# Mutating a minibinder against a PucR family regulator

The target is a PucR family transcriptional regulator from Lactobacillus.

Target sequence, possibly a single domain of the protein: MLEKFMHEWLYVSDYDVPVANNGFSGRAKINGVDLEQKYIALVATSNYNNLPEWRLAFNLDKNKRVYVMKPQHKSDFLAILPKKVYVGIGKHHFDLSGSIKEALFSLMLTNKFDSIVHYDEIANMYIIAHSTLDYPLLRKRLSQIDEDTQLTLWLYAKNQVSISSLAQMLMVHPKTVEYRLQKIKSLTGFDPRKGIDLIPLVVSYIKEKTENIHILETELQSFSNEMLPRDKTISVSTNN

Starting binder sequence: METKEEREDRFARELKEAVKDAESDEEALEIAREAHKKMGGMTLSLIIGMILVLDEGKDARKARNQ

The predicted pose of the binder on its target:
């Protein structure tokens, strides 16, 4: 029952369907949803752990679960997550679909050191992902480097911290961070410590990490479309 | 005495003018390197601002070259 309501809510949000004319307001009230307030969407994934139950939730696919809540419940929800769960968090919206898309984009930028990413922290990376700038040789070379070295580059650029502070975040010796940044320079020709070179490096990292955003948005659209009848005059009676 | 914001705004205006005639992304990046030599440090905000300027310049370059 609640999953069917979540399909309907997403459909109404995606297609701007007038709420009052189809009984949706009544079904929202029955499900404890106040359409006069903003909600926040989170998308969680894990390779190793079951994702928690939540009243307003649905599975996007086998390994991604969408959660919808009032912003004040976010901290309590995050506190119950098991380890090695990755979460992208959208802004609070009246537009449920918009919040979920933001959460999906944020999820693509999670990693083992930043397992919970809020869209507010990385909204400008969306602009980078959609920019026309592209450095295809650099992007290929960077993607071939080990994940820990790529994450070191990203966290160096994102946090704007000293090598010793970054080493503490990564739980490695500062010499390891220096080695990894030098490895980036050696393999790509761009030096992360010469600030201007961060431009092509960040563009390349972001475009590679978010390359598949359209696949995730298609999955979301498919979920919304489960409420769309192929023929509106026939499909209403055949949901069983 | 120039504030941080005034310095970044001036840099963005100067970079925009400097890259408008660039013929490739690589040329635009080299122009950005030269323009940045006058700045102290590199913040994520400045990186993003520079990306936006370079992206706008690329759009203008495409329009020129049809």
């Amino acid at each position: 029952m609640l999953e069917k309501f979540m399909h309907e809510w997403l459909y109404v949000s995606d297609y701007d369907v007038p709420v009052a004319n189809n009984g949706f307001s009544g079904r929202a009230k029955i499900n404890g949803v106040d359409l006069e307030q903003k909600y926040i969407a989170l998308v969680a994934t894990s390779n190793y752990n079951n994702l928690p139950e939540w009243r307003l939730a649905f599975n996007l696919d086998k390994n991604k679960r969408v959660y919808v809540m009032k912003p004040q419940h976010k901290s309590d929800f995050l506190a119950i997550l098991p380890k090695k769960v990755y979460v992208g968090i959208g802004k609070h919206h009246f537009d449920l679909s918009g919040s979920i898309k933001e959460a999906l984009f944020s999820l693509m930028l999670t990693n083992k050191f930043d397992s919970i990413v809020h869209y507010d922290e990385i909204a400008n990376m969306y602009i980078i992902a959609h920019s026309t700038l592209d450095y295809p040789l650099l992007r290929k070379r960077l993607s071939q480097i080990d994940e820990d070295t790529q994450l070191t580059l990203w966290l160096y650029a994102k946090n704007q911290v000293s090598i010793s502070s970054l080493a503490q975040m990564l739980m490695v010796h500062p010499k390891t961070v220096e080695y990894r940044l030098q490895k980036i320079k050696s393999l790509t020709g761009f030096d992360p410590r010469k600030g201007i070179d961060l431009i092509p490096l960040v563009v390349s990292y972001i475009k590679e990490k978010t390359e598949n955003i359209h696949i995730l948005e298609t999955e979301l659209q498919s979920f919304s479309n489960e409420m769309l009848p192929r023929d509106k005059t026939i499909s209403v009676s055949t949901n069983n | 005495m120039e504030t941080k914001e005034e310095r970044e705004d001036r840099f963005a205006r100067e970079l925009k003018e400097a890259v408008k005639d660039a013929e490739s992304d690589e040329e635009a990046l080299e122009i950005a390197r030269e323009a940045h030599k006058k700045m102290g440090g590199m913040t994520l905000s400045l990186i993003i601002g520079m990306i936006l300027v370079l992206d706008e310049g690329k759009d203008a370059r495409k329009a020129r070259n049809q």

Every structure and every shift in binding described here comes from computation, with nothing measured in the lab.

1. The first mutant carries I51L, and predicted affinity falls. In the starting design, I51 on the binder's third helix rests against the target's I128, L133 and V203. Leucine is just as hydrophobic but branches farther from the backbone, so shape may matter in this patch. The mutant cannot be placed reliably on the target, and the start remains the working design.

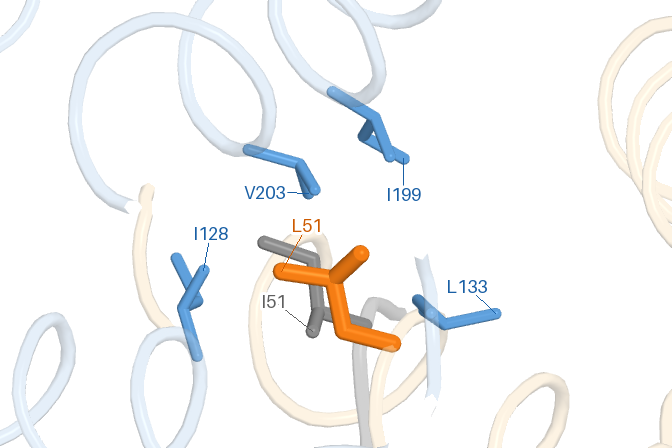
I51L beside target residues I128, L133, I199 and V203, with the old side chain in gray, the new one in orange and the target's residues in blue. The close-ups each come from a single predicted structure, whose polar contacts are dashed; the discussion ignores those that don't recur across predictions.

2. H36Y, on the binder's second helix, also lowers predicted affinity. The histidine lies against the target's I196. Tyrosine's larger ring may be hard to fit there, though the modelled complex is too uncertain to show it. H36 stays.

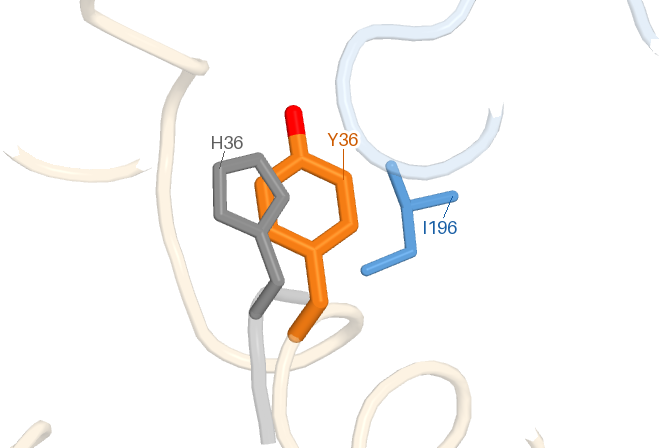
H36Y next to the target's I196.

3. With K58A, predicted affinity drops. This third-helix lysine touches the target's T132 and L133 and hydrogen-bonds to the backbone of T132. Trimming it plausibly weakens this design's hold on that target loop, but no dependable binding position emerges for the mutant, and it is set aside.

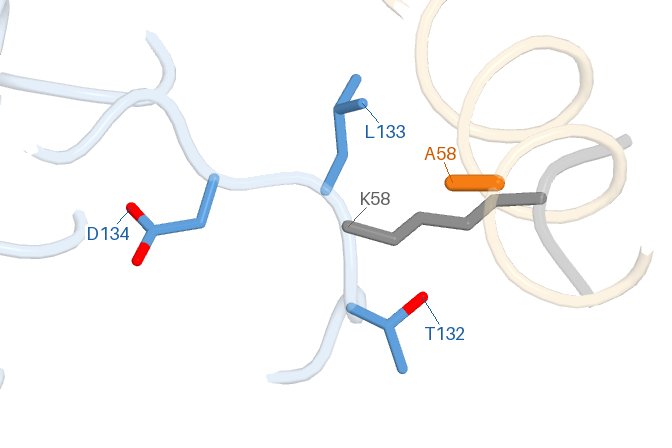
K58A with target residues T132, L133 and D134.

4. Predicted affinity falls with R33F. From the second helix, the binder's arginine leans on the target's I196 and forms a salt bridge with its neighbor D197. Phenylalanine has no charge to pair with an aspartate, which is a possible cause, although its own contacts cannot be assigned with confidence. The arginine is kept.

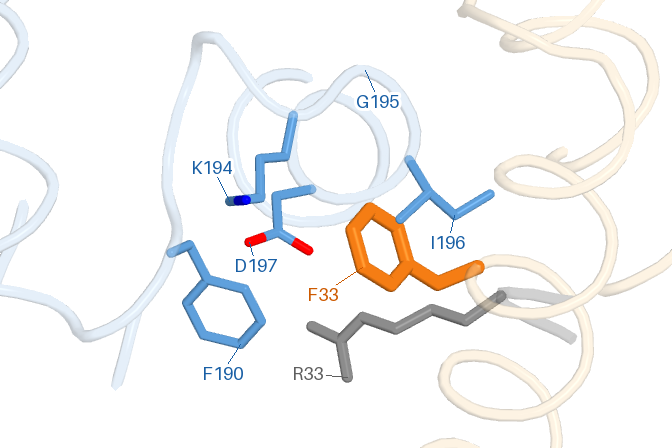
R33F laid onto the working design's pose, with target residues F190, K194, G195, I196 and D197.

5. D25E brings predicted affinity down and is dropped. The binder's D25, in the second helix, only grazes the target's L133, D134 and Y135. Glutamate keeps the charge and adds one carbon of length. With such faint contacts beforehand and no trustworthy pose afterward, the loss goes unexplained.

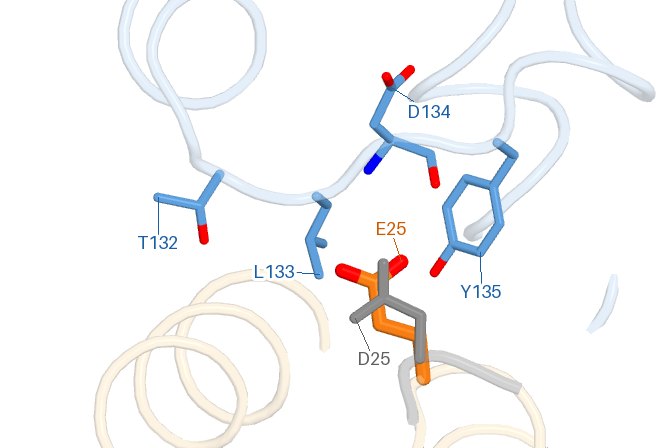
D25E near the target's T132, L133, D134 and Y135.

6. L29F leaves predicted affinity about where it was. Leucine at this second-helix position meets the target's P200, and phenylalanine keeps that contact while also reaching I196. The hydrophobic surface seems to have room for a ring without rewarding it, so the working design retains L29.

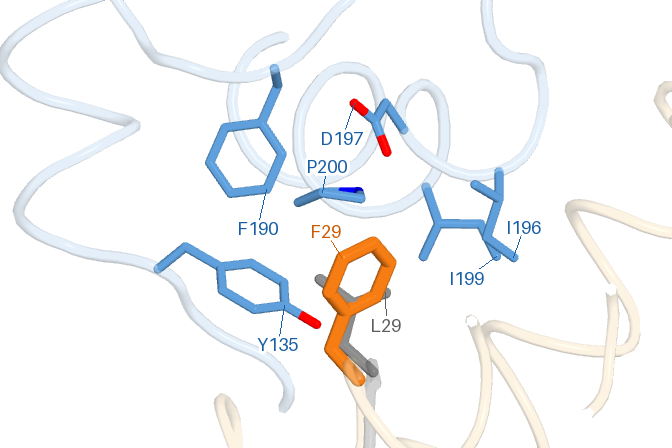
L29F among target residues Y135, F190, I196, D197, I199 and P200.

7. The next mutant, I51M, loses predicted affinity. It puts a flexible, unbranched chain where the binder's isoleucine meets the target's I128, L133 and V203, and its placement is unresolved. Taken with I51L, this suggests that hydrophobicity alone is not enough here. Isoleucine remains.

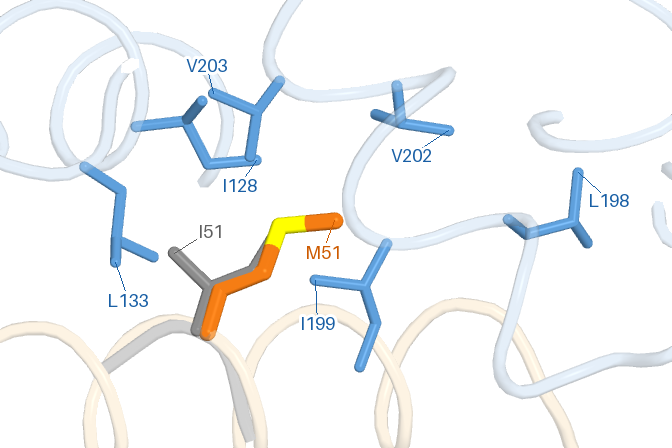
I51M with the target's I128, L133, L198, I199, V202 and V203.

8. With I51V, predicted affinity holds roughly steady. Valine still touches the target's I128 and L133 but loses V203, while the binder's D25 and A32 pick up the target's Y135 and I196, respectively. Valine and isoleucine both branch at the first side-chain carbon, unlike leucine and methionine, so that compact shape may be what the site prefers. The working design is unchanged.

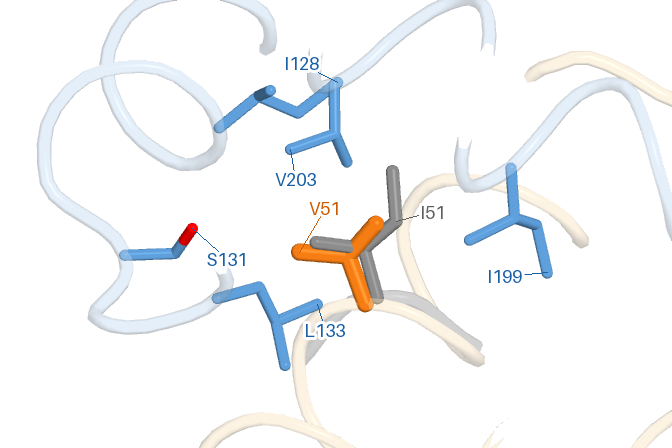
I51V with target residues I128, S131, L133, I199 and V203.

9. L29V reduces predicted affinity and is not kept. The mutant has no reliable modelled arrangement, but valine may be too short to reach the target's P200, which both leucine and phenylalanine contact. It is also generally less comfortable in a helix.

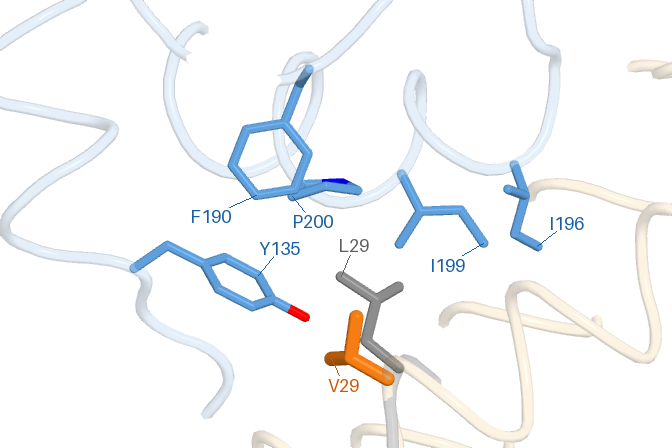
L29V overlaid on the working design's pose, with the target's Y135, F190, I196, I199 and P200.

10. L44F raises predicted affinity sharply. Leucine at this third-helix position touches only the target's M125, whereas phenylalanine reaches M125, W154, A157 and K158. The broad ring probably fills a largely nonpolar patch that leucine leaves uncovered. Elsewhere, the binder's I47 and I51 gain the target's V202, and the target's L133 trades contact with binder I51 for binder D25. The binder's D55 also loses its hydrogen bonds to the target's T132. This mutant becomes the working design.

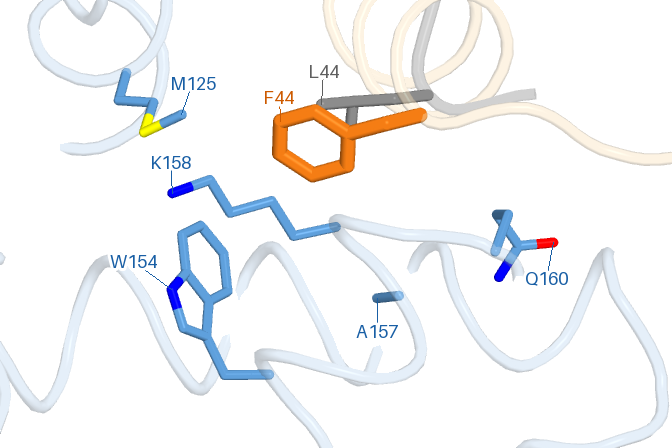
L44F with target residues M125, W154, A157, K158 and Q160.

11. Predicted affinity declines with K62H. The lysine, late in the binder's third helix, just brushes the target's T132, and histidine makes no consistent contact with the target. So small a difference does not readily explain the result. K62 stays.

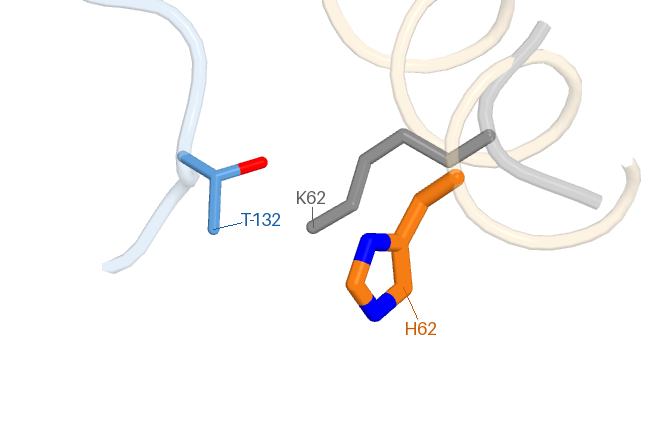
K62H near the target's T132.

12. With D55A, predicted affinity rises. In the working design, this third-helix aspartate sits against the target's S131 without its former hydrogen bonds. Alanine contacts the target's L133 instead, and the binder's D59 gains a hydrogen bond to the target's T132. An unpaired charge is costly to shield from water, so a small, helix-friendly side chain may suit this spot better. D55A joins L44F in the working design.

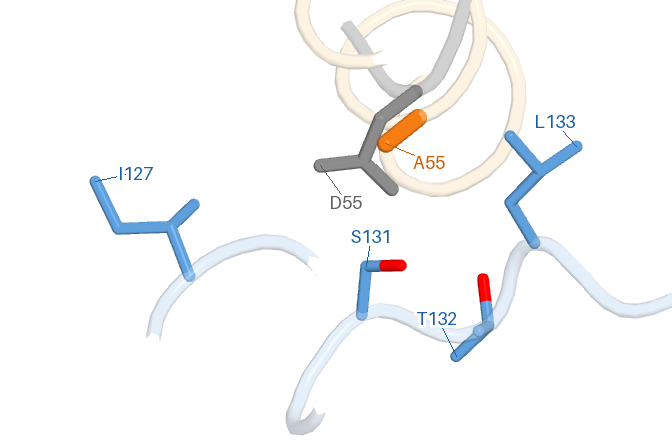
D55A beside target residues I127, S131, T132 and L133.

13. L54F sends predicted affinity steeply down. The third-helix leucine touches the target's L133, and phenylalanine adds I199. Meanwhile the binder's L29 loses that same I199, and its A32 gains the target's I196. The ring may wedge into an already filled space and disturb its neighbors, a reminder that an added contact need not mean a better fit. L54 is retained.

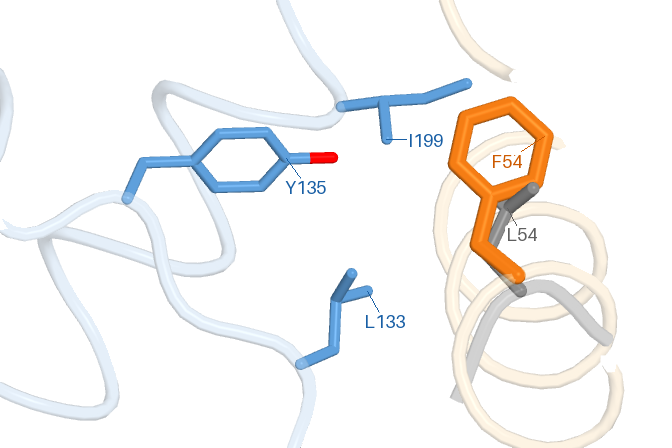
L54F with the target's L133, Y135 and I199.

14. K58A, now made alongside L44F and D55A, lifts predicted affinity. Lysine touches the target's T132 and hydrogen-bonds to its backbone, while alanine bonds to T132 through its own backbone and nestles against L133. The binder's L29, M42 and D59 gain the target's Y135, I199 and S131, respectively, as its I48 and M50 lose the target's I128 and I196. The same mutation lowers predicted affinity in the starting design, so one or both intervening changes may let the helix settle against the loop without lysine. K58A is carried forward.

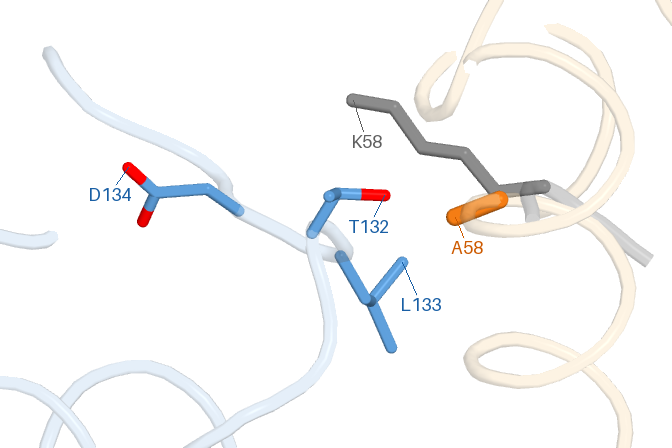
K58A alongside the target's T132, L133 and D134.

15. R33K makes little difference to predicted affinity. Both binder side chains lie against the target's I196. Lysine gives up the salt bridge to the target's D197 but also escapes the nearby positive charge of its K194, and the two effects may cancel. Set beside R33F, this suggests that a flexible, positively charged side chain matters more than that particular bridge. The working design keeps R33.

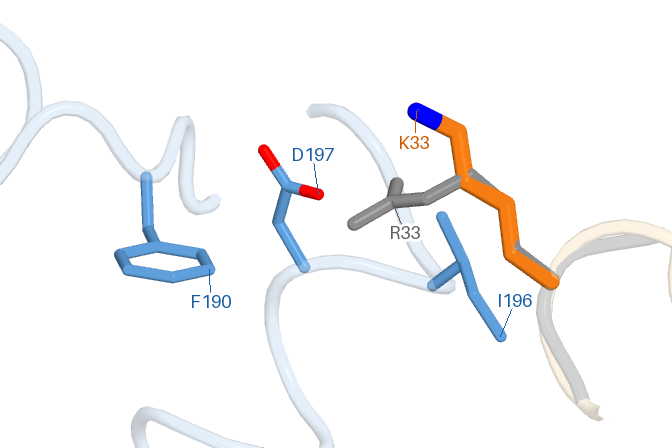
R33K with target residues F190, I196 and D197.

16. Predicted affinity is essentially level with L52M. From the binder's third helix, leucine and methionine cover the same target residues, N124, I127 and I128. This position appears less particular about shape than its neighbor, position 51. Leucine stays in place.

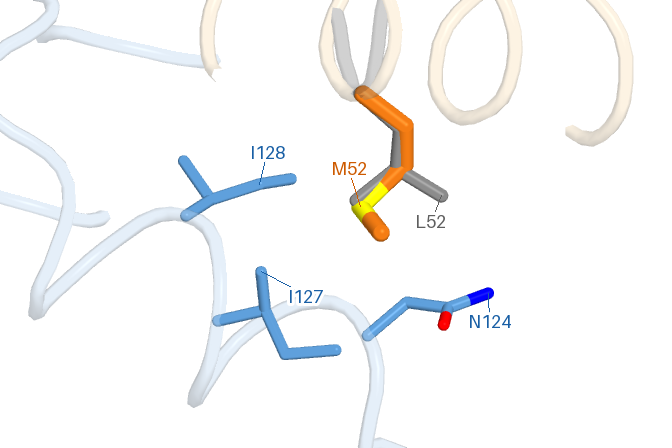
L52M beside the target's N124, I127 and I128.

17. I51E causes a large fall in predicted affinity. The binder's isoleucine now sits among the target's I128, I199, V202 and V203. Glutamate keeps only I199 from that group and adds a hydrogen bond to the target's Y135. The binder's D25, L29 and M42 also lose the target's Y135, I199 and G195, respectively. The new bond probably cannot repay the cost of putting a charge in a hydrophobic pocket, and I51 remains.

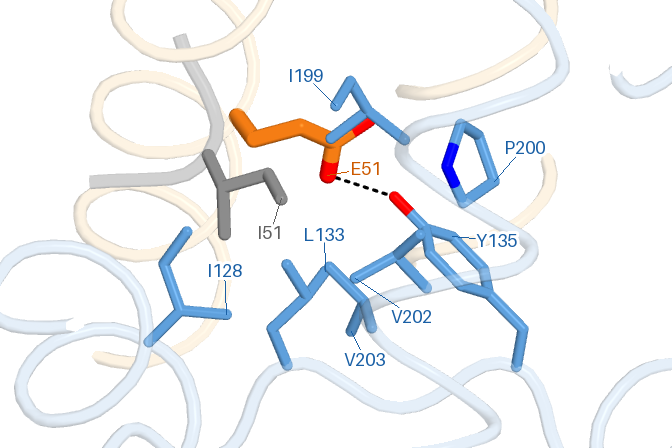
I51E among target residues I128, L133, Y135, I199, P200, V202 and V203.

The best design of the series is mutant 14, which combines L44F, D55A and K58A. Its predicted affinity is far above that of the start, and its interface is modelled with confidence.

Final binder sequence: METKEEREDRFARELKEAVKDAESDEEALEIAREAHKKMGGMTFSLIIGMILVLAEGADARKARNQ

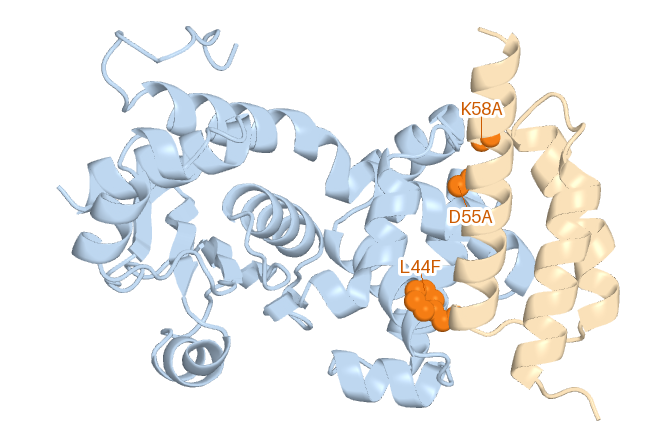
The whole final complex, with the target in pale blue, the binder in pale orange and the side chains changed by L44F, D55A and K58A as orange spheres.

For this target, the predictions favor a mostly hydrophobic face on the binder's third helix, with each side chain sized to its site. Binder position 44 does best with an aromatic ring spanning the target's M125, W154, A157 and K158. Position 51 suits isoleucine or valine, facing the hydrophobic patch around the target's I128. Once F44 is present, alanine is favored at binder position 55 and then at 58, both against the target's L133, with the binder's D59 hydrogen-bonding to the target's T132.

The binder's second helix supports this face around the target's I196 and P200. There the predictions favor leucine or phenylalanine at 29, arginine or lysine at 33, and histidine over tyrosine at 36.

They argue most strongly against a negative charge at binder position 51 and a bulky ring in place of L54. Leucine or methionine at 51, valine at 29 and phenylalanine at 33 are also disfavored, and the binder's D25 and K62 fare better than the replacements tried. Because K58A moves predicted affinity in opposite directions in different backgrounds, each preference is best read as specific to the design in which it appears.